Side-chain replacements in a minibinder against a nucleoside deaminase

A leucine sits on a helix near the start of the target, the nucleoside deaminase of Microbacterium sp., at a site where hydrophobic side chains lie among charged ones. The binder has 68 residues and meets this site with two helices. All structures and binding outcomes described here come from computation, and none has been measured.

Target sequence: MLRVAKDEALAGLAEGGIPIGAALFDSAGRLLGSGHNRRVQDDDAAMHAETAAFHAAGRQRSYRDTTMVTTLSPCWYCSGLVRQFGIGRVIVGDDVSFLGGQDWLAENGVEVIVVNDPELISLMGAFIRDDPTLWNEDIGEG

Starting binder: QLPTEEERESAARSLAEILRRMLDRALRLEREGESDDDRREGRERADRIRRAFRRLQGISPNFPQYFQ

Predicted structure:
């Protein structure tokens, strides 16, 4: 699961964007959709990795037994997307570089699994060091 | 918890390997693409991947040697 999100993060970086990736899986572990942050690529501040993965998954009758895997702790509105559609589980690759709404998710019945993959933390740390202005813009601090 | 120096070096090698494989694929498309559009796409991808390498130079002391 996390490998798919990691690959999306690197694809985003290779396109000149912010290296954050996500993927949505069904209860059998099959990939429903994946994506990465599109702020730079599509000039679309609201297209975070989670929204891109959710969009790529297409219309589902239920998200209750799905897992959202993300390379970085989901921001407030992506956490809202998880809650709105009842996505049952979130796997977080990095809650060190940024901590968003995952505690709120855990408090409201979402299973939150924090991996804190050293590779993803290192990737995000290097990006933030290289382009702190773009990072601050994406977290509303620009 | 922040990665240790050893974990950062391991991450640097793994990430560089993935980017290098992407670069090799892009260079193959540039070299062996069936149309002028495909070959141009390969060159443009390779250029973007090289920039991505440069943006990650701070990840470890050894990362720059994968830039070539």

That leucine is target L10. Replacements are always in the binder, and each design is compared with the parent, the best design up to that point.

1. Could you tell me whether A11→K improves affinity? No, predicted affinity drops sharply. In the parent, A11 on the first helix rests against target E119. Lysine might seem a natural partner for that glutamate, but the binder no longer settles into a reliable pose, which suggests there is too little room for a long side chain.

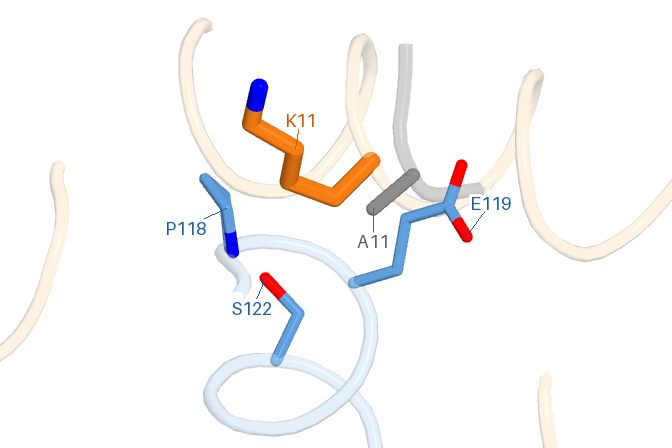
A11→K is shown with the old side chain gray, the new one orange, and target P118, E119 and S122 blue. The close-ups each come from a single predicted structure, whose polar contacts are dashed; a bond that most other predictions lack is treated as absent in the text.

2. Does A11→G make the binder stick better? No, it makes predicted binding much worse, and the binder's placement becomes uncertain. Glycine removes the methyl group that meets target E119 and also tends to loosen helices, so either effect could be responsible.

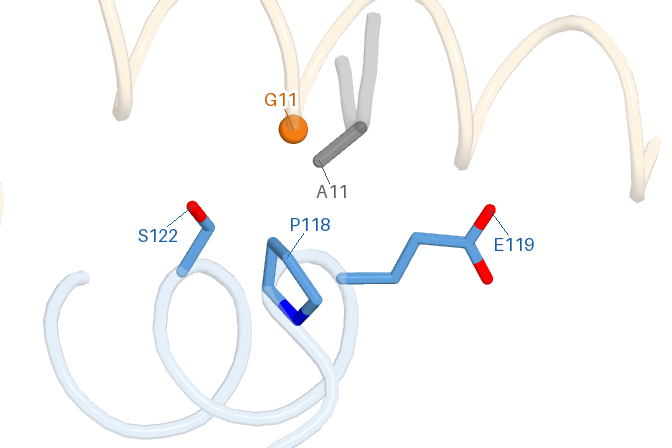
A11→G is shown beside target P118, E119 and S122.

3. Consider S14→T. Does it raise, lower or preserve binding? It lowers modelled binding greatly. Binder S14, on the first helix, forms a hydrogen bond to target E119. Threonine keeps a hydroxyl, yet no dependable pose emerges. Its extra methyl may be awkward in this particular parent, though the contacts cannot confirm that.

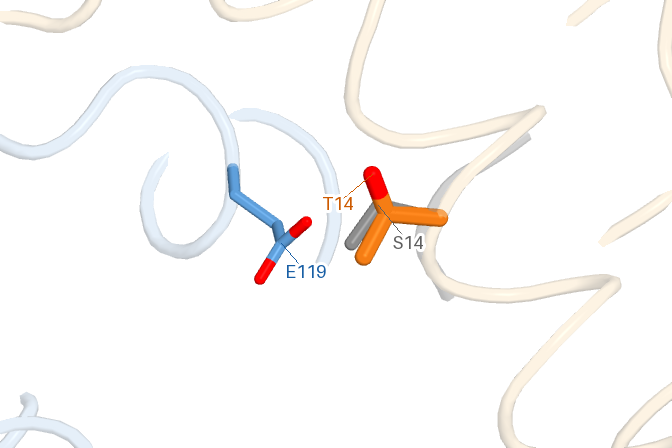
S14→T is laid onto the parent's pose beside target E119.

4. Does F53→A improve or worsen binding? It improves predicted binding by a wide margin. Neither residue at this position on the second helix keeps a steady contact with the target, and binder R55 even loses its hydrogen bond to the backbone of target G16. The contacts do not explain the gain, although removing the ring may let the binder's helices settle differently. This design becomes the parent.

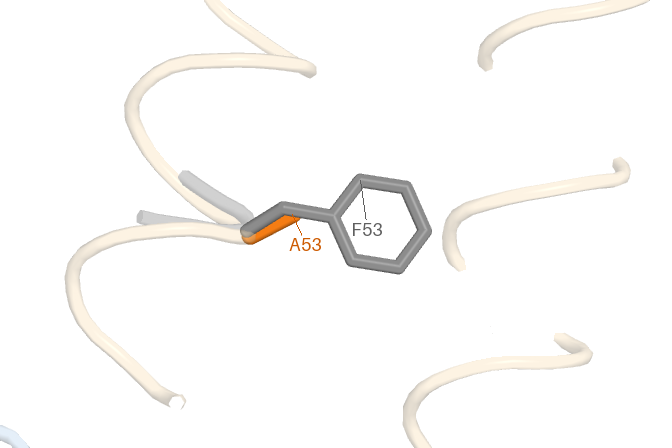
F53→A is shown, with no target residue near enough to draw.

5. How would M22→I change the interaction? It is predicted to change little, so the parent stays. Methionine on the first helix lies against target L10, while isoleucine reaches both L10 and target A14. Either hydrophobic side chain appears adequate, and the added contact brings no clear benefit.

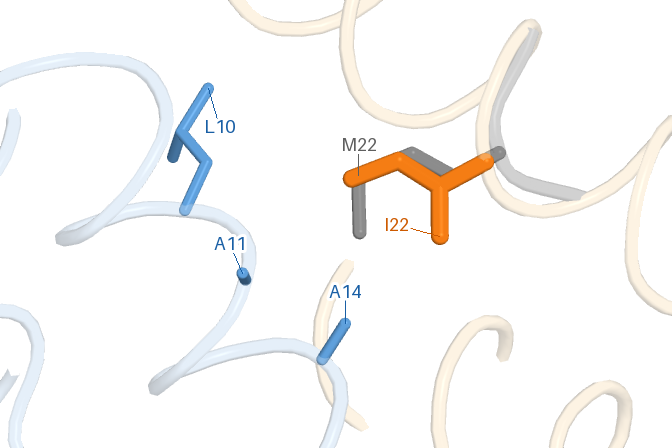
M22→I is shown with target L10, A11 and A14.

6. Does L15→F/I59→M improve affinity? No, computed affinity is about steady, and the pair is not kept. Binder F15 meets target L10, E119 and L123 as leucine does, and binder M59 meets target S122 and A126 as isoleucine does. The hydrogen bond from binder S14 to target E119 disappears. The replacements may each be neutral, or their effects may cancel.

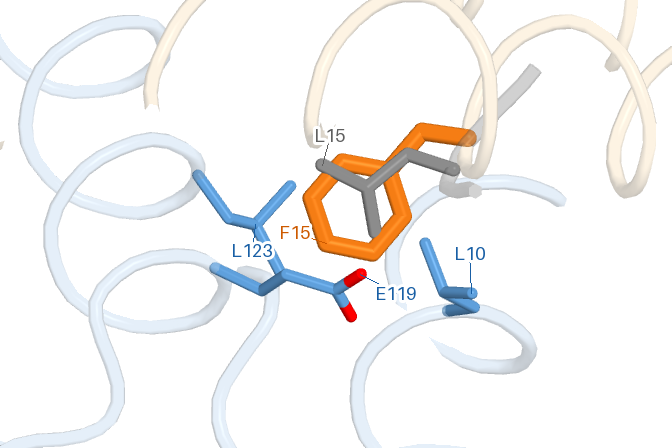
L15→F is shown among target L10, E119 and L123.

7. Does A52→L help the binder hold on? No, it makes predicted binding far worse. Binder A52, on the second helix, sits against target L13, and with leucine no trustworthy pose is found. The helices probably approach so closely here that a methyl fits where a larger hydrophobic group cannot.

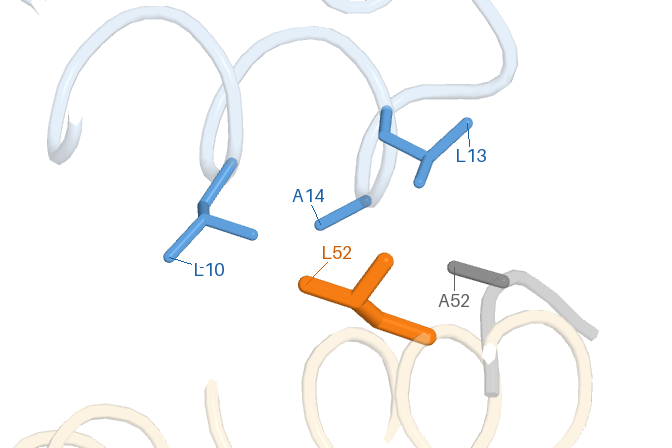
A52→L is shown with target L10, L13 and A14.

8. Consider E7→M/I49→T. Does it raise, lower or preserve binding? It lowers predicted binding steeply. Binder position 7 still touches target P118, and position 49 still only grazes target A14. Contacts even appear elsewhere, from binder S14 to target E119 and from binder R48 and A52 to target A14, so the contacts do not explain the loss. Removing a charge or putting a polar group in place of isoleucine could be costly, but the two cannot be separated here.

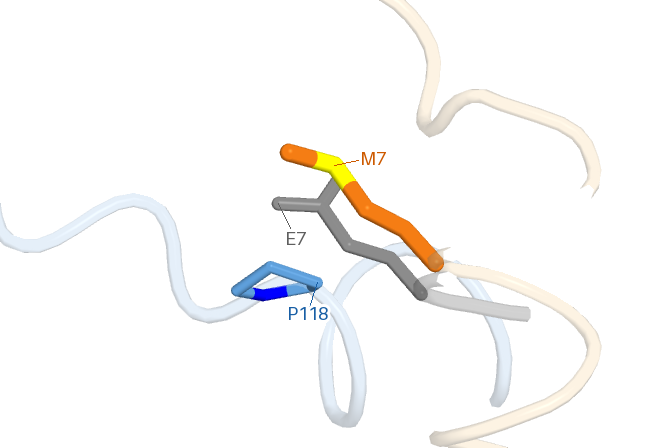
E7→M is shown beside target P118.

9. Does E7→R improve or worsen binding? It worsens modelled binding severely. The parent's glutamate lies against target P118, whereas the arginine design has no well-defined placement, despite the acidic target residues nearby. Glutamate may help stabilize the beginning of the binder's first helix, where negative charge is generally favorable.

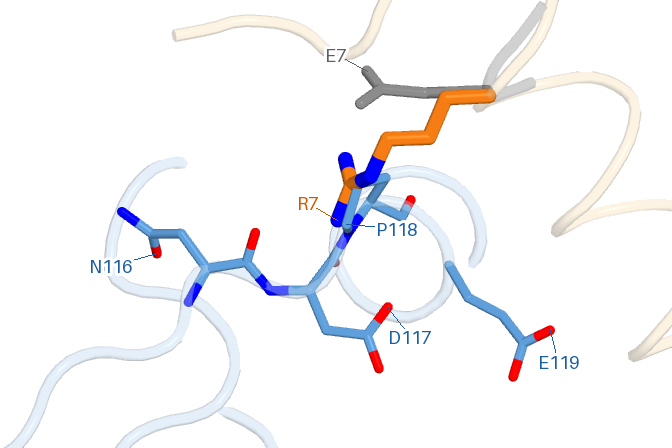
E7→R is laid onto the parent's pose near target N116, D117, P118 and E119.

10. How would L2→E/I49→V change the interaction? It is expected to weaken it. Binder L2, in a loop, brushes target V96, and glutamate brushes both V96 and target I121. Position 49 remains at the fringe of target A14, which binder R48 now contacts. These small shifts offer no clear cause. Both replacements reduce hydrophobic bulk, which might matter to the binder's own fold.

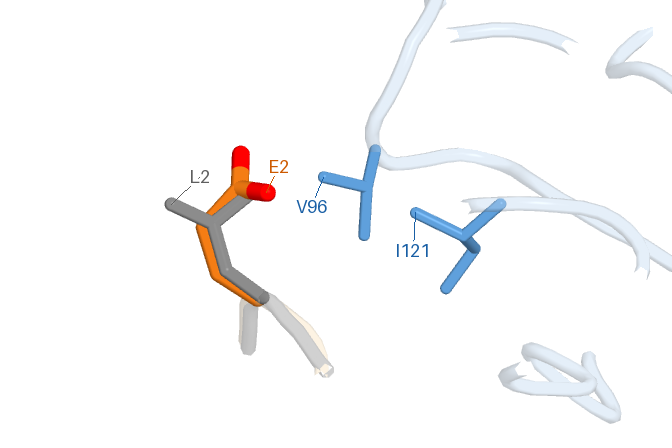
L2→E is shown with target V96 and I121.

11. Could you tell me whether I59→F improves affinity? No, predicted affinity falls a long way. Binder I59, on the second helix, lies across target S122 and A126, and with phenylalanine the pose becomes uncertain. Flexible methionine is tolerated in design 6, so the trouble may be the ring's width and rigidity.

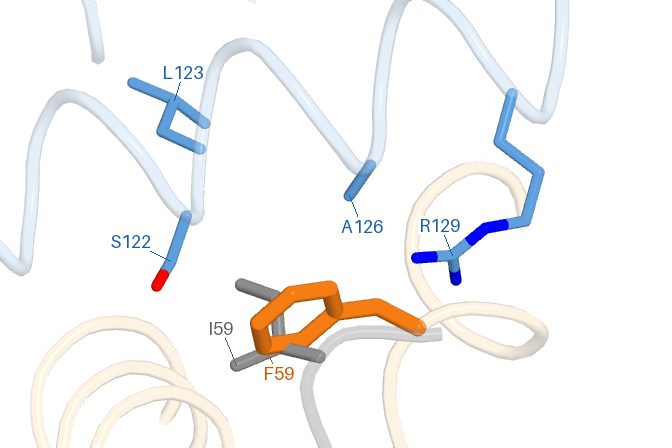
I59→F is shown with target S122, L123, A126 and R129.

12. Does L56→Y make the binder stick better? No, computed binding is much worse. Binder L56 nestles against target L13 and L123, in the hydrophobic middle of the site. Tyrosine yields no convincing pose, plausibly because it forces a larger ring and a polar hydroxyl into a space suited to leucine.

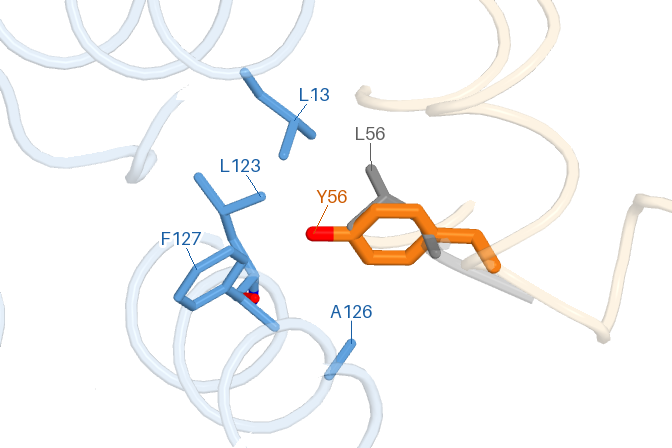
L56→Y is laid onto the parent's pose among target L13, L123, A126 and F127.

13. Consider R55→V. Does it raise, lower or preserve binding? It raises predicted binding. Arginine on the second helix leans on target F127 and D130 and forms salt bridges with target D130 and D131. Valine keeps only a contact with D130, and binder L15 and L56 both lose touch with target L123, so the contacts alone do not account for the gain. Exposed salt bridges often contribute little, and a compact side chain may cost less to hold still and strip of water. V55 joins A53 in the new parent.

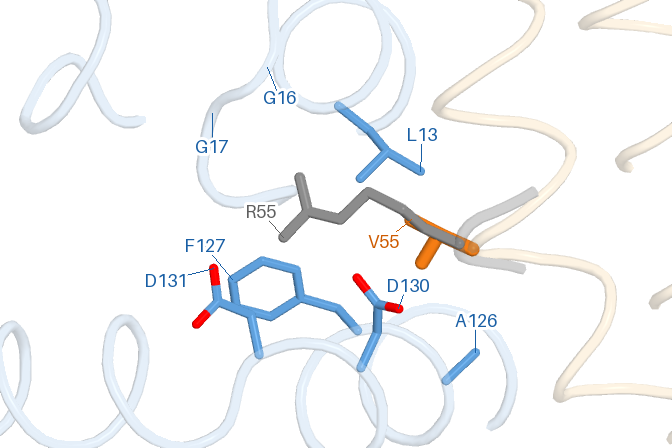
R55→V is shown with nearby target residues, including L13, F127, D130 and D131.

14. Does L15→F/I18→K improve or worsen binding? It improves modelled binding. Binder F15 keeps leucine's contacts with target L10 and E119 and also reaches target L123. Binder K18 lies along target L10, as isoleucine does, while adding a salt bridge to target D7. Elsewhere, binder M22 gains contact with target L10, and binder I59 loses target A126. Lysine seems suited to this border, with a hydrocarbon stem for the leucine and a charged tip for the aspartate. Neither replacement is tested alone, however, and design 6 has a different parent, so the credit belongs to the pair. Both are carried forward.

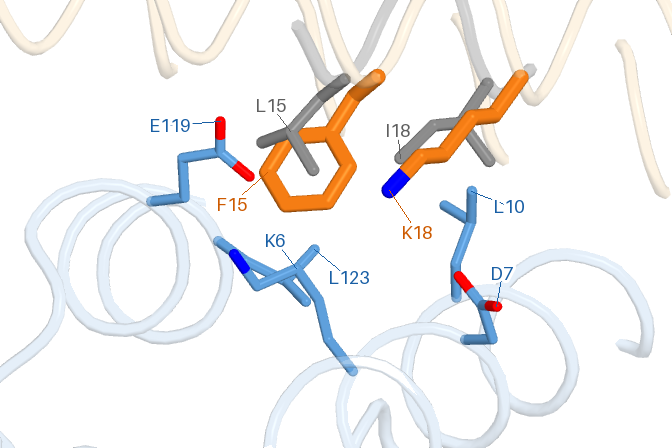
L15→F/I18→K is shown with target K6, D7, L10, E119 and L123.

15. How would S10→I change the interaction? By the prediction, it likely would not. Both serine and isoleucine at this position on the first helix only skim target E119, so the added hydrophobic surface seems to have little to cover. The parent keeps serine.

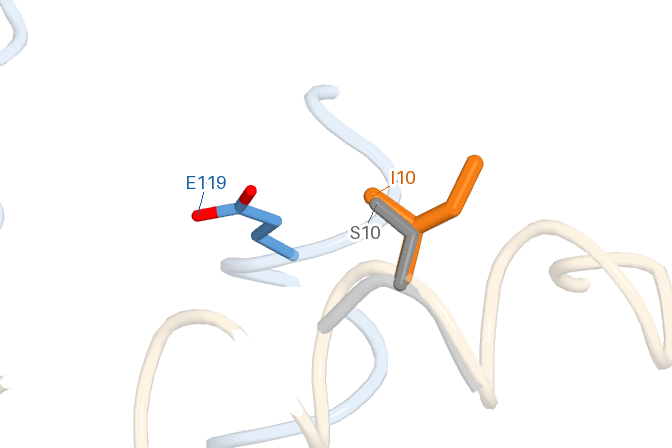
S10→I is shown near target E119.

16. Does S14→T improve affinity in the present parent? No, predicted affinity holds roughly steady, and serine stays. Binder S14 now hardly reaches target E119, whereas threonine rests against it and forms a hydrogen bond, to no evident advantage. The same replacement is very costly in design 3, so its effect appears to depend on the rest of the binder.

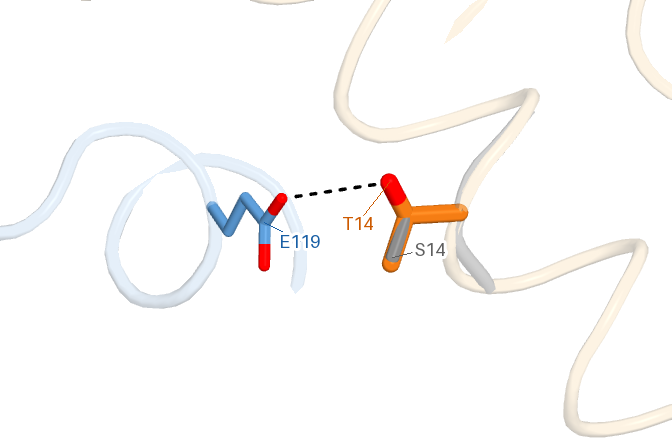
S14→T is shown beside target E119.

17. Does P3→I/A11→K tighten the binder's grip? No, it makes predicted binding far worse. In the parent, binder P3 sits in a loop against target P118 and I121, while binder A11 meets target E119. The new design cannot be placed reliably. Lysine alone is damaging in design 1 and could explain this result, leaving the effect of replacing proline unknown.

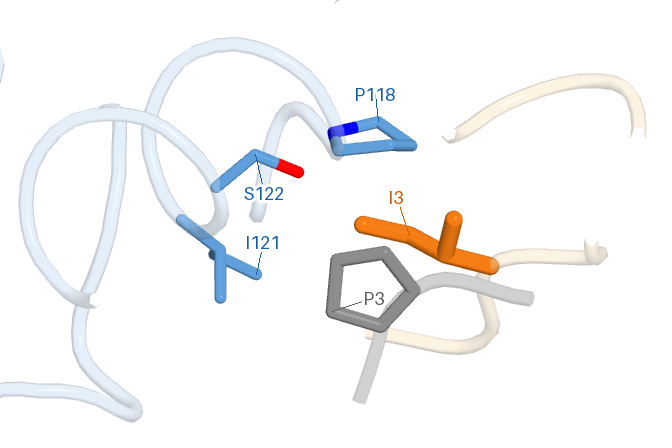
P3→I is laid onto the parent's pose near target P118, I121 and S122.

18. Consider I59→F in this parent. Does it raise, lower or preserve binding? It again lowers computed binding greatly. This time there is a pose to inspect: isoleucine touches target S122, and phenylalanine touches both S122 and target A126. On the binder's other helix, L19 takes over from M22 against target L10. That exchange hints that the ring shifts the binder's seating, which could outweigh the added local contact.

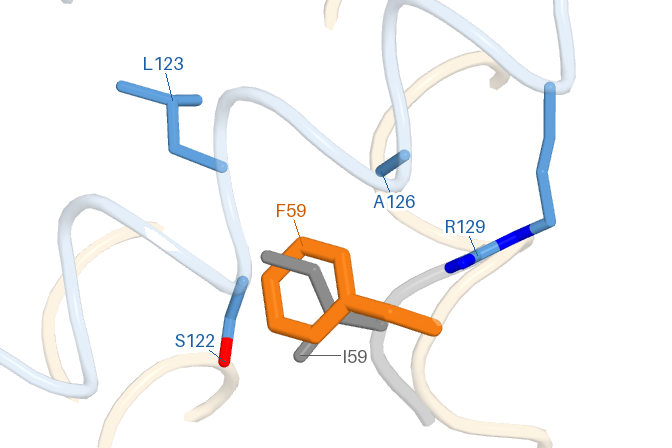
I59→F is shown beside target S122, L123, A126 and R129.

19. Does A11→G improve or worsen binding in this parent? It worsens predicted binding by a large amount. Alanine presses against target E119, while glycine scarcely reaches it. Together with designs 1 and 2, this suggests that alanine supplies about the bulk this spot can hold while also supporting the helix.

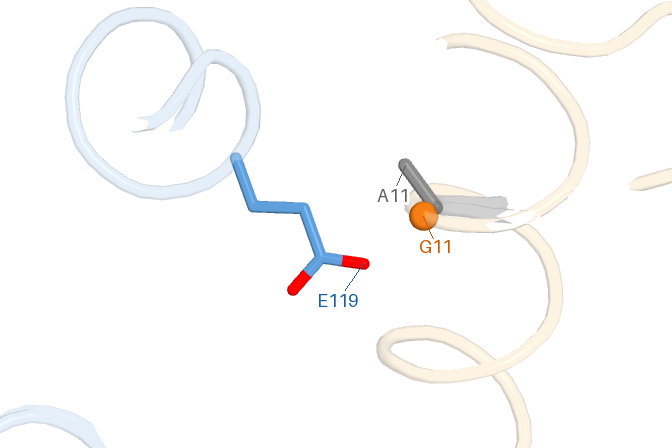
A11→G is shown beside target E119, with the parent laid onto the new pose.

The best design overall is design 14, which carries L15→F/I18→K/F53→A/R55→V and is predicted to bind far better than the starting binder, with a confidently modelled interface.

Final binder: QLPTEEERESAARSFAEKLRRMLDRALRLEREGESDDDRREGRERADRIRRAARVLQGISPNFPQYFQ

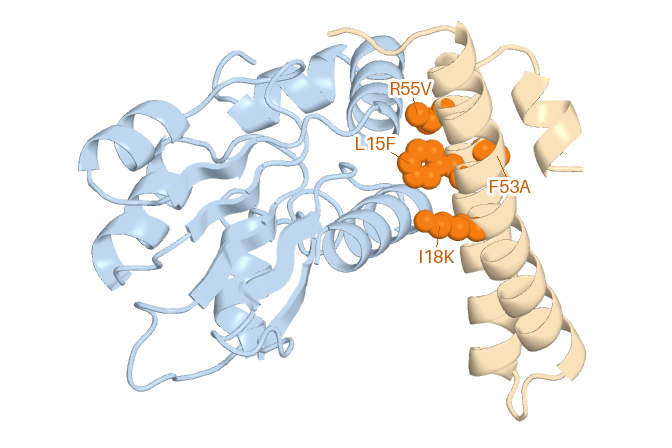
The whole final complex is shown with the target pale blue, the binder pale orange, and the side chains that differ from the start as orange spheres.

What does this target want from a binder? On the binder's first helix, the predictions favor hydrophobic cover for target L10, supplied by F15, the stem of K18, and M22, where isoleucine does about as well. F15 and K18 are favored as a pair, with the ring reaching target L123 and the positive charge meeting target D7. Against target P118 and E119, they favor keeping glutamate at binder position 7 and alanine at 11, with P3 providing a further contact in the loop.

On the second helix, the predictions favor small or aliphatic side chains: A52 and L56 against target L13, V55 against target L13, F127 and D130 in the final model, and I59 against target S122. Binder R48 borders this patch at target E15, and the backbone of binder G58 forms a hydrogen bond to target R129. Alanine is strongly preferred to phenylalanine at binder position 53, even without a steady target contact.

The predictions disfavor arginine at binder position 7, lysine or glycine at 11, leucine at 52, tyrosine at 56 and phenylalanine at 59. Across these designs, they appear to reward side chains that fit the available space more reliably than they reward an extra contact, hydrogen bond or salt bridge.